Engineer: How does a helical minibinder grip a sheet of strands where greasy side chains lie among polar groups that are costly to strip of water? The target is the C-terminal cupin domain of a type II phosphomannose isomerase from Flavobacteriaceae.

Target sequence: MIETTFKYESSEKRPWGEYFVIHNTPDYKLKRIHVNPKGKLSYQYHHKRSEAWTIVQGTGSITLDGVEKDFTVGDTVLIPVGTKHRIENKTKQTVVFIEVQTGSYFGEDDIVRIEDDYGRD

Starting binder: MSELQVLKEFVKLELKIKKSVKLLNKSNSKKEIHRLIMEIGKNRIKIMKIAKGDKKIYKAIFYLTKKDKKELAQ

Co-folded model of the target and the binder:
Amino acid sequence: MIETTFKYESSEKRPWGEYFVIHNTPDYKLKRIHVNPKGKLSYQYHHKRSEAWTIVQGTGSITLDGVEKDFTVGDTVLIPVGTKHRIENKTKQTVVFIEVQTGSYFGEDDIVRIEDDYGRD
Amino acid sequence: MSELQVLKEFVKLELKIKKSVKLLNKSNSKKEIHRLIMEIGKNRIKIMKIAKGDKKIYKAIFYLTKKDKKELAQ
Repeated sequence: MIETTFKYESSEKRPWGEYFVIHNTPDYKLKRIHVNPKGKLSYQYHHKRSEAWTIVQGTGSITLDGVEKDFTVGDTVLIPVGTKHRIENKTKQTVVFIEVQTGSYFGEDDIVRIEDDYGRD
Repeated sequence: MSELQVLKEFVKLELKIKKSVKLLNKSNSKKEIHRLIMEIGKNRIKIMKIAKGDKKIYKAIFYLTKKDKKELAQ
């Protein structure tokens, strides 16, 4: 795969894949997130932001407050403040989703990780 | 706005988002892809505002089936 086909402001690699900050403003933050096959994000919640996820590639297994359901291309999931959430890619294909964050604060210190398979926090 | 009205609005906005996702997946233009990602984001902010952080509504949205969405779209 050559360089990305989309514009972004910054990117970060993670054990489960990679995310790209598409647009960061005081009012919202927009990410494109790539989850490798068998990748599993931390089970977490936040106090100061809500999130919404739209699947653009593949099928993700999404848990909200302990209930898990599969979502595929075009599906949208809403995650209000304080809701425990996680996405896992149980497939052999990369899962891609668009995440929008809204709220008063998007800092990493607002993240409360409950489970992290990769030993972070 | 009632829970039913919010669910209908969610489905309407999700249909717009699905169209944007189809265009996004067909495009080879960096500029067009960026615009479509921004558009998806803005439509999601609209959905989040009409739900107003009500966890019962967000849970109802989470459990919607394809059949439910089809019925709500009519």

Analyst: It has to cover nonpolar surface while finding partners for the polar groups it buries. All structures and binding effects here are computed predictions, not laboratory measurements.

Engineer: Each round mutates the binder and is compared with the incumbent, the best design so far. What about V21N with K30N? V21 rests on target V56, and K30 on target T5 and F6.

Analyst: The pair is a large predicted loss. Both asparagines keep those contacts, and N30 adds a hydrogen bond to the target F6 backbone. A polar amide against valine may be costly, but neither mutation is isolated.

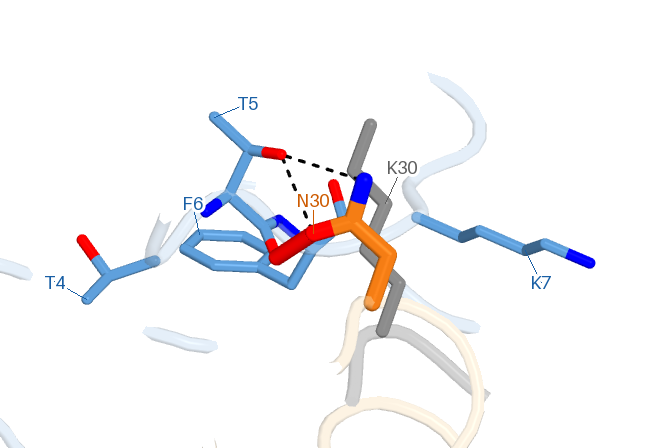
K30N near target T5 and F6, with the old side chain gray, the new one orange and target residues blue. These views use one predicted model apiece and draw its polar contacts as dashes; the text counts only contacts that most of the models share.

Engineer: And K30L alone, against the same target T5 and F6?

Analyst: It is predicted to bind more weakly. Leucine keeps only T5, while binder I37 picks up target F6 and releases target L30. A branched side chain may fit this loop less well than lysine's flexible one.

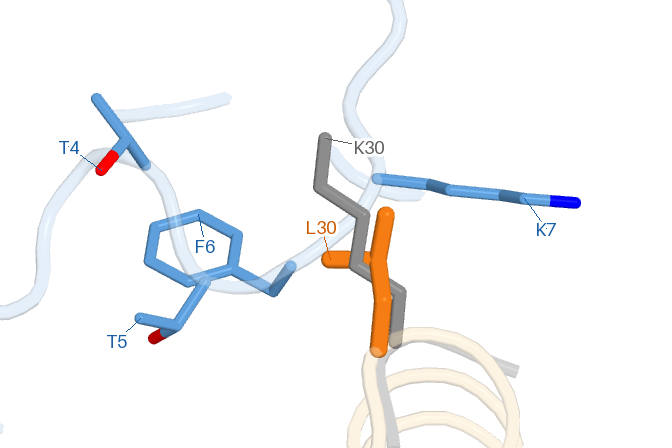
K30L beside target T5 and F6.

Engineer: Next come L24G and I61P. L24 touches target V56, and I61 touches target L78.

Analyst: They are predicted to be severely damaging, and the model cannot place the binder with confidence. Glycine and proline both tend to destabilize helices, so the fold may suffer along with the nonpolar contacts.

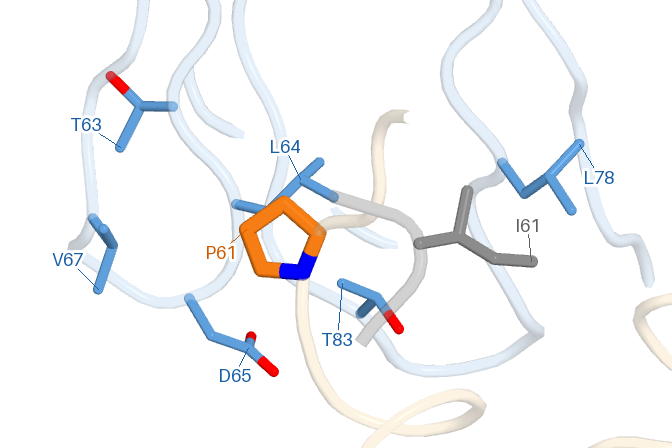
I61P, with the variant laid onto the earlier pose, near target L64, V67 and L78.

Engineer: What of I47T with F62L? I47 meets target L78, while F62 spreads over target L64, V67, K69, F71 and V77.

Analyst: The prediction is essentially unchanged, so the incumbent stays. Neither new residue holds a steady contact, though binder M48 gains target V100. The contacts don't explain why shedding so much costs so little.

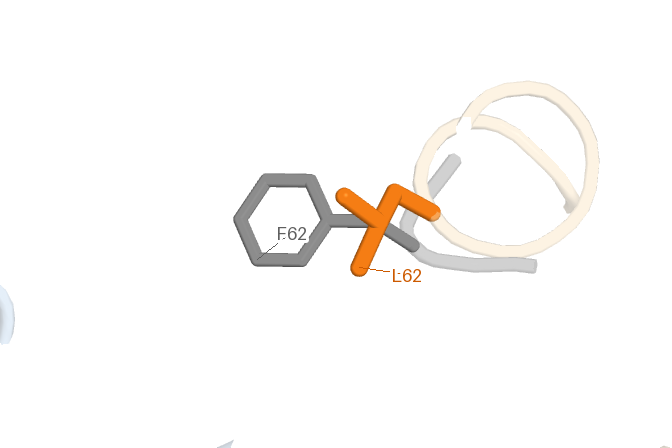
F62L, with the old binder laid onto the new pose and no target residue close enough to draw.

Engineer: Take K30R with M38E. K30 lies on target T5 and F6, and M38 on target H23.

Analyst: The calculation disfavors them. R30 retains only T5, while E38 stays against H23 and hydrogen-bonds to it. Either mutation could be responsible.

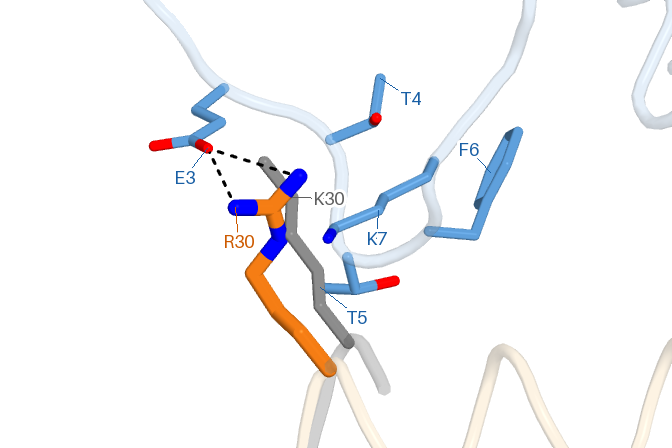
K30R beside target T5 and F6.

Engineer: Suppose K30R, on that same loop, comes with K69R. Binder K69, in helix 4, only grazes target D75.

Analyst: That is also a predicted loss. R69 skims target T76, and binder L64 loses a backbone hydrogen bond to the target. R30 now touches target T5, F6 and K7 and bonds to the F6 backbone, so more contact with this loop is no guarantee of improvement.

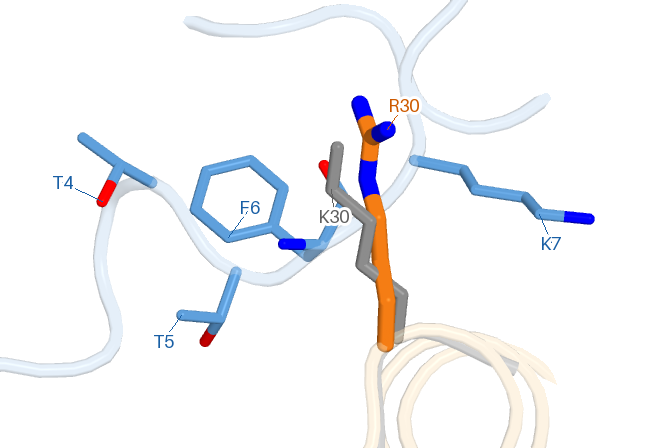
K30R with target T5, F6 and K7.

Engineer: How about K18R and F62A? K18 sits against target G74, and F62 covers the patch around target V67 and F71.

Analyst: Together they are predicted to be tolerated, without displacing the incumbent. R18 adds a salt bridge to target D75, while A62 hardly reaches the target. The bridge may offset lost packing, or the ring may matter less than its footprint suggests.

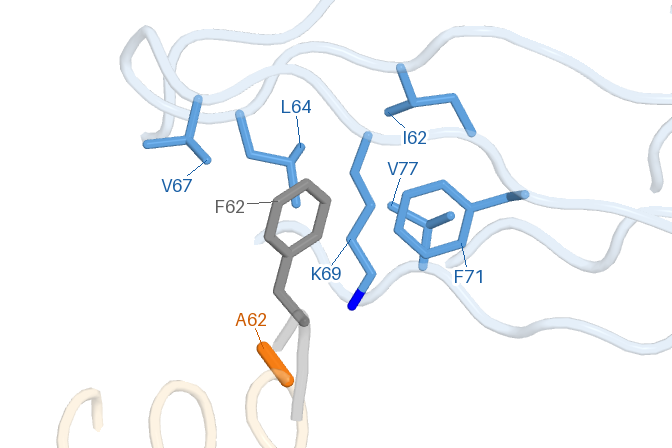
F62A facing target L64, V67, K69, F71 and V77.

Engineer: Now E14M with I33M. E14 lies on target T76 and hydrogen-bonds to its backbone, close to the like charge of target D75. I33 touches target T5 and F6.

Analyst: This variant is predicted to bind far more weakly. M14 only brushes T76, and M33 has no stable contact. Any relief from charge repulsion seems outweighed by the lost bond, the lost packing or both.

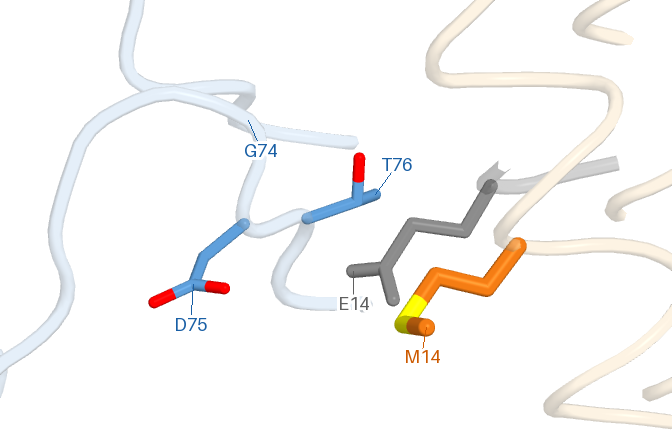
E14M near target G74, D75 and T76.

Engineer: What does I37N do? I37, in helix 2, nestles against target I22, L30 and I98.

Analyst: It is predicted to be damaging. Asparagine makes only glancing contacts there. This nonpolar cluster offers an amide little to bond with, so it probably needs a hydrophobic partner.

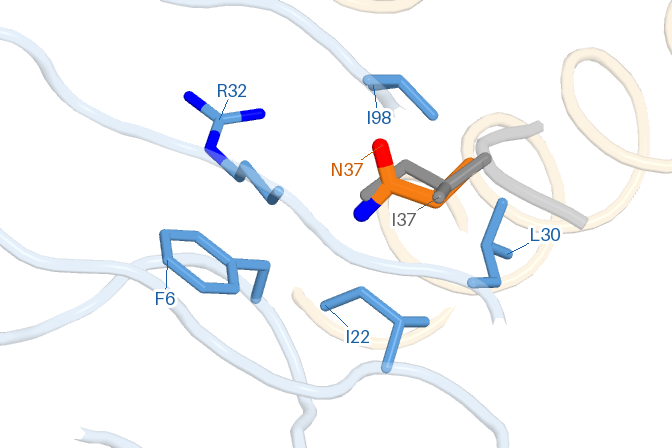
I37N among target I22, L30 and I98.

Engineer: And S29Y with H34Y? S29, in a loop, just reaches target T5, and H34 leans on target K7.

Analyst: The pair is a predicted gain and becomes the incumbent. Y29 remains marginal at T5, while Y34 keeps K7 and extends to target I22. The larger ring may cover more nonpolar surface, but the credit cannot be divided.

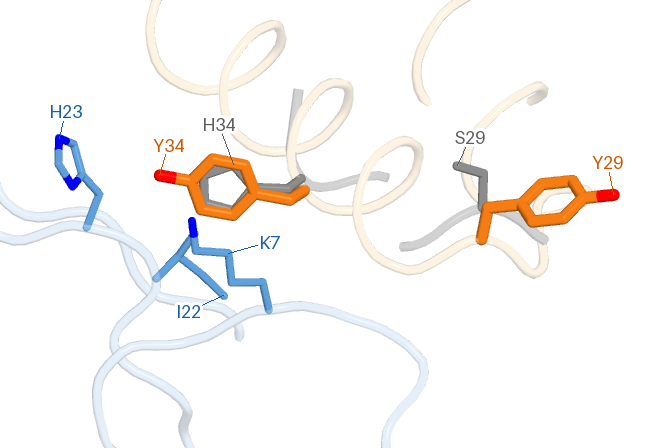
H34Y and S29Y, with target K7, I22 and H23.

Engineer: With both tyrosines carried forward, consider I37G and G41S. I37 meets target I22, L30 and I98, and G41 lightly touches target L30 and V100.

Analyst: Binding is predicted to be weaker. The pose shifts, both new residues make only faint contact, and helix 2 lets go of target T5, K7 and H23 while finding other contacts. That fits an anchoring role for I37, although serine may contribute.

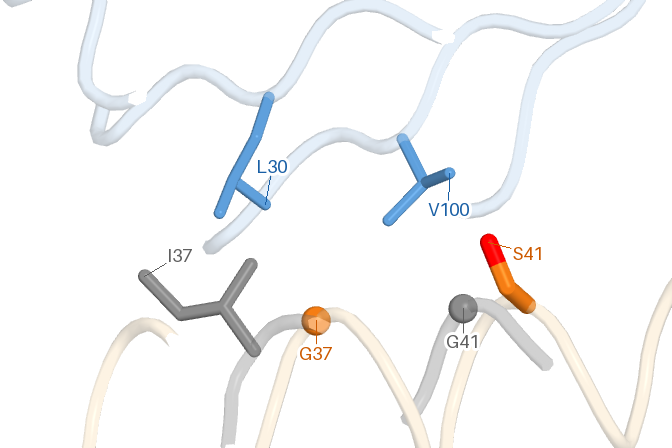
I37G and G41S, with the old binder laid onto the new pose, near target L30 and V100.

Engineer: What about K30E with K31E? K30 touches target T5 and F6, and K31 has no lasting contact.

Analyst: The double charge reversal is disfavored by the calculation. E30 adds packing and a backbone hydrogen bond at target K7, which E31 grazes, and binder R44 gains bonds to the target A52 and I98 backbones. These contacts don't account for the result.

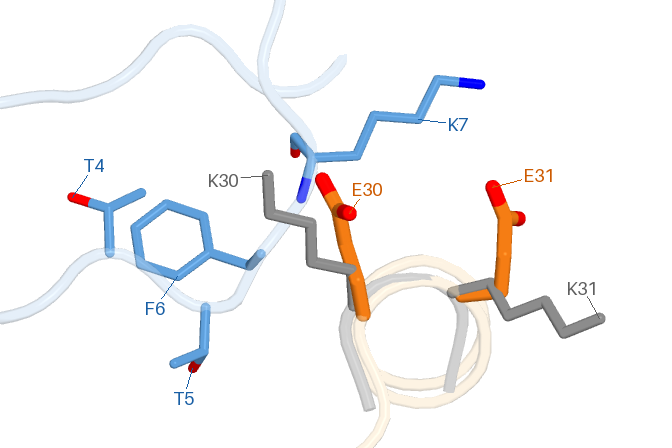
K30E and K31E by target T5, F6 and K7.

Engineer: Then M48Q with F62Y? M48 lies across target S50, E51, A52 and T102, and F62 on the target V67 and F71 patch.

Analyst: A large loss is predicted. Q48 keeps only a trace of contact with T102, while Y62 holds its patch and adds hydrogen bonds to the target I62 and V67 backbones. Losing methionine's packing is the likelier cause, though it is not isolated.

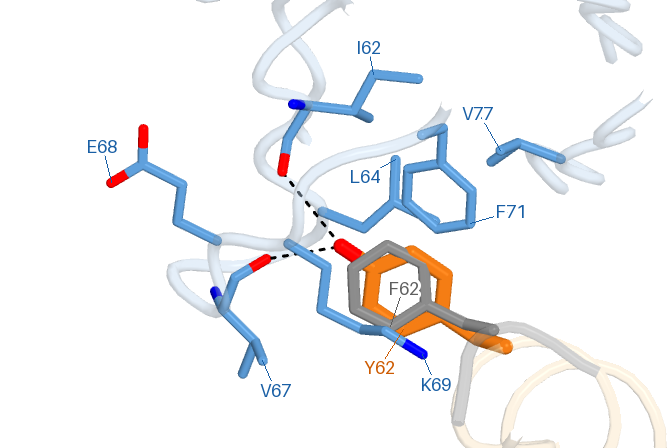
F62Y against target I62, V67, K69 and F71.

Engineer: How does R44Q fare? In the incumbent, R44 rests on target A52 and T76.

Analyst: It is predicted to bind more tightly and becomes the incumbent. Q44 contacts target A52 and V100, and hydrogen-bonds to target T54 and the A52 and I98 backbones. A compact, neutral amide can both donate and accept, which probably satisfies these strands without burying a charge.

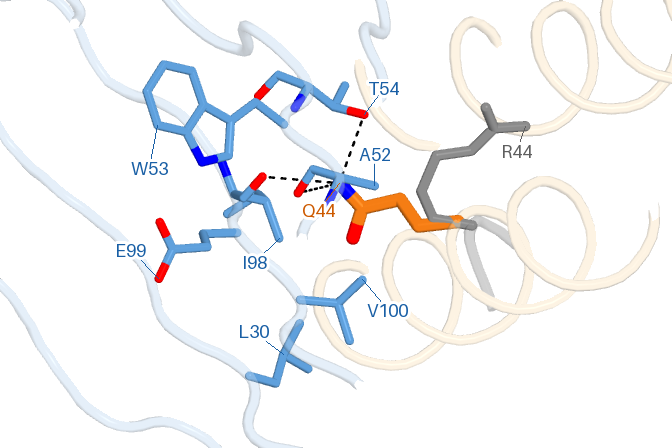
R44Q among target A52, T54, I98 and V100.

Engineer: Keeping Q44, what about E14I with N28Q? E14 bonds to the target T76 backbone, and loop residue N28 has no regular partner.

Analyst: The pair is predicted to be highly damaging. Neither replacement settles on the target, and binder F10 loses T76 too. Since position 28 makes no steady contact either way, suspicion falls on losing E14.

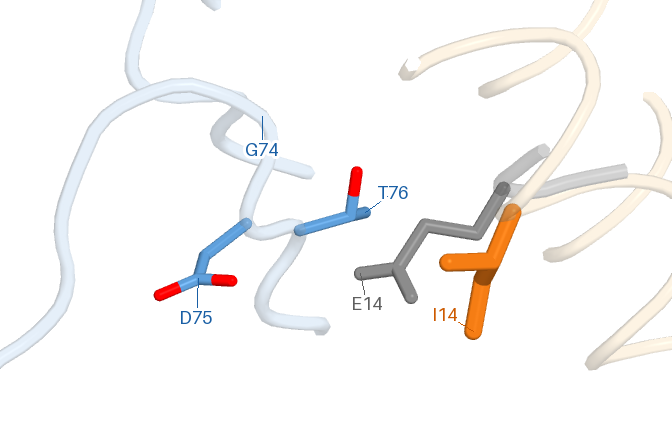
E14I near target G74, D75 and T76.

Engineer: And K69R alone? Binder K69 now forms a salt bridge with target D75.

Analyst: It is predicted to be neutral, and the incumbent stands. R69 gives up the bridge and just skims target T76, so the bridge seems dispensable. This also points to K30R as the cause when the two were paired.

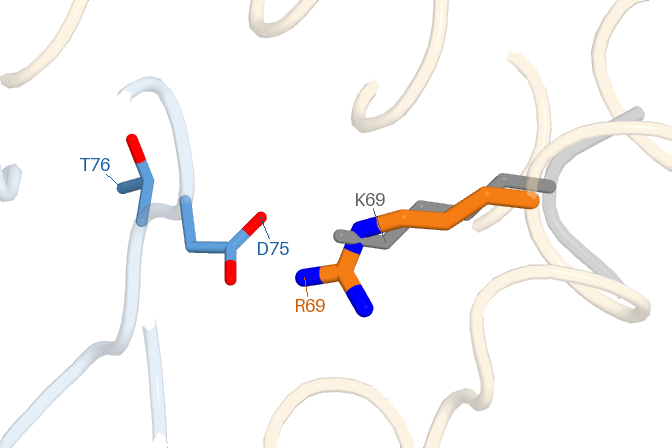
K69R near target D75 and T76.

Engineer: Consider E14N with Q44Y. E14 holds the target T76 backbone, and Q44 bonds to target A52, T54 and I98.

Analyst: The calculation strongly disfavors this. N14 bonds instead to T76 itself and the target G74 backbone. Y44 packs broadly and keeps the T54 bond, but loses both backbone bonds. Either change could be costly, as each gives up its original backbone partners.

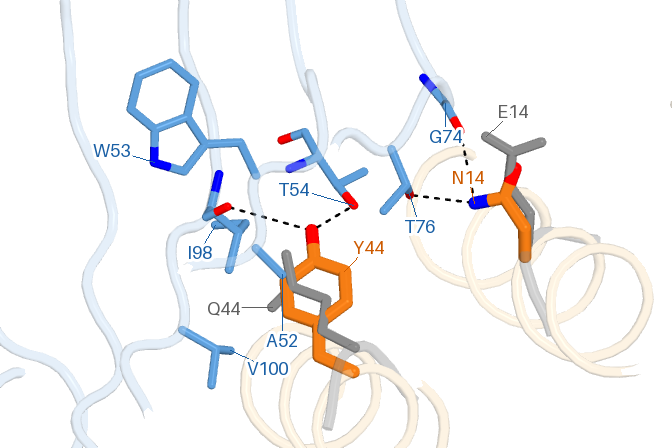
Q44Y and E14N, with target A52, T54, G74, T76 and I98.

Engineer: What about Y34E with K55M? Y34 touches target K7 and I22, and K55 touches target P80.

Analyst: They are predicted to be tolerated, with no real change, and are not kept. M55 stays on P80, while E34 keeps K7 but loses I22. The ring's reach to I22 may therefore be optional, unless methionine compensates.

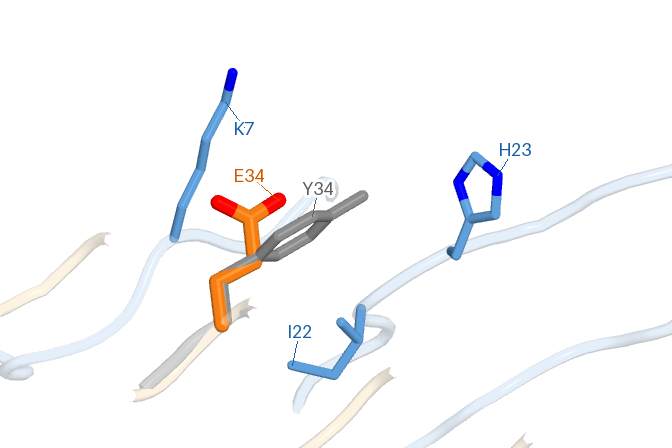
Y34E beside target K7, I22 and H23.

Engineer: Which design comes out best overall?

Analyst: The one carrying S29Y, H34Y and R44Q. It is predicted to bind far more tightly than the start, with a confidently modelled interface.

Final binder: MSELQVLKEFVKLELKIKKSVKLLNKSNYKKEIYRLIMEIGKNQIKIMKIAKGDKKIYKAIFYLTKKDKKELAQ

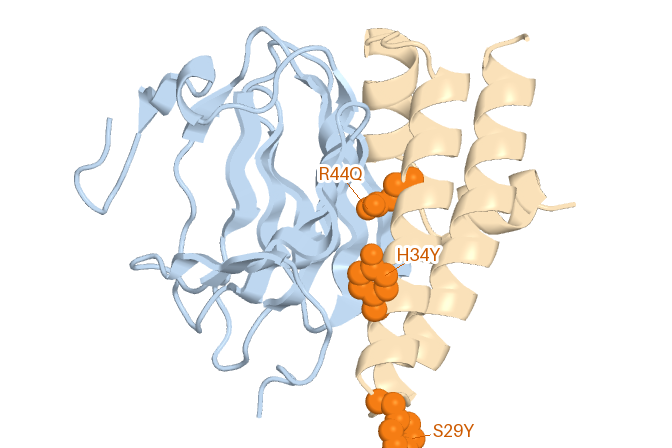
The whole final complex, with the target pale blue, the binder pale orange and side chains that differ from the start as orange spheres.

Engineer: So what does this target want from a binder?

Analyst: The predictions favor a hydrophobic side chain at binder position 37, against target I22, L30 and I98, and glutamine at 44, bonding to target A52, T54 and I98. Lysine at 30 fares better than every alternative tried. Paired mutations, which are weaker evidence, support glutamate at 14 on the target T76 backbone, methionine at 48, nonpolar residues at 21 and 33, and the tyrosines at 29 and 34 taken together. Positions 47, 55, 62 and 69 appear more forgiving. The calculations argue against glycine or proline in place of helical contact residues, and against trading nonpolar packing for polar amides. An extra hydrogen bond does not by itself make a predicted gain.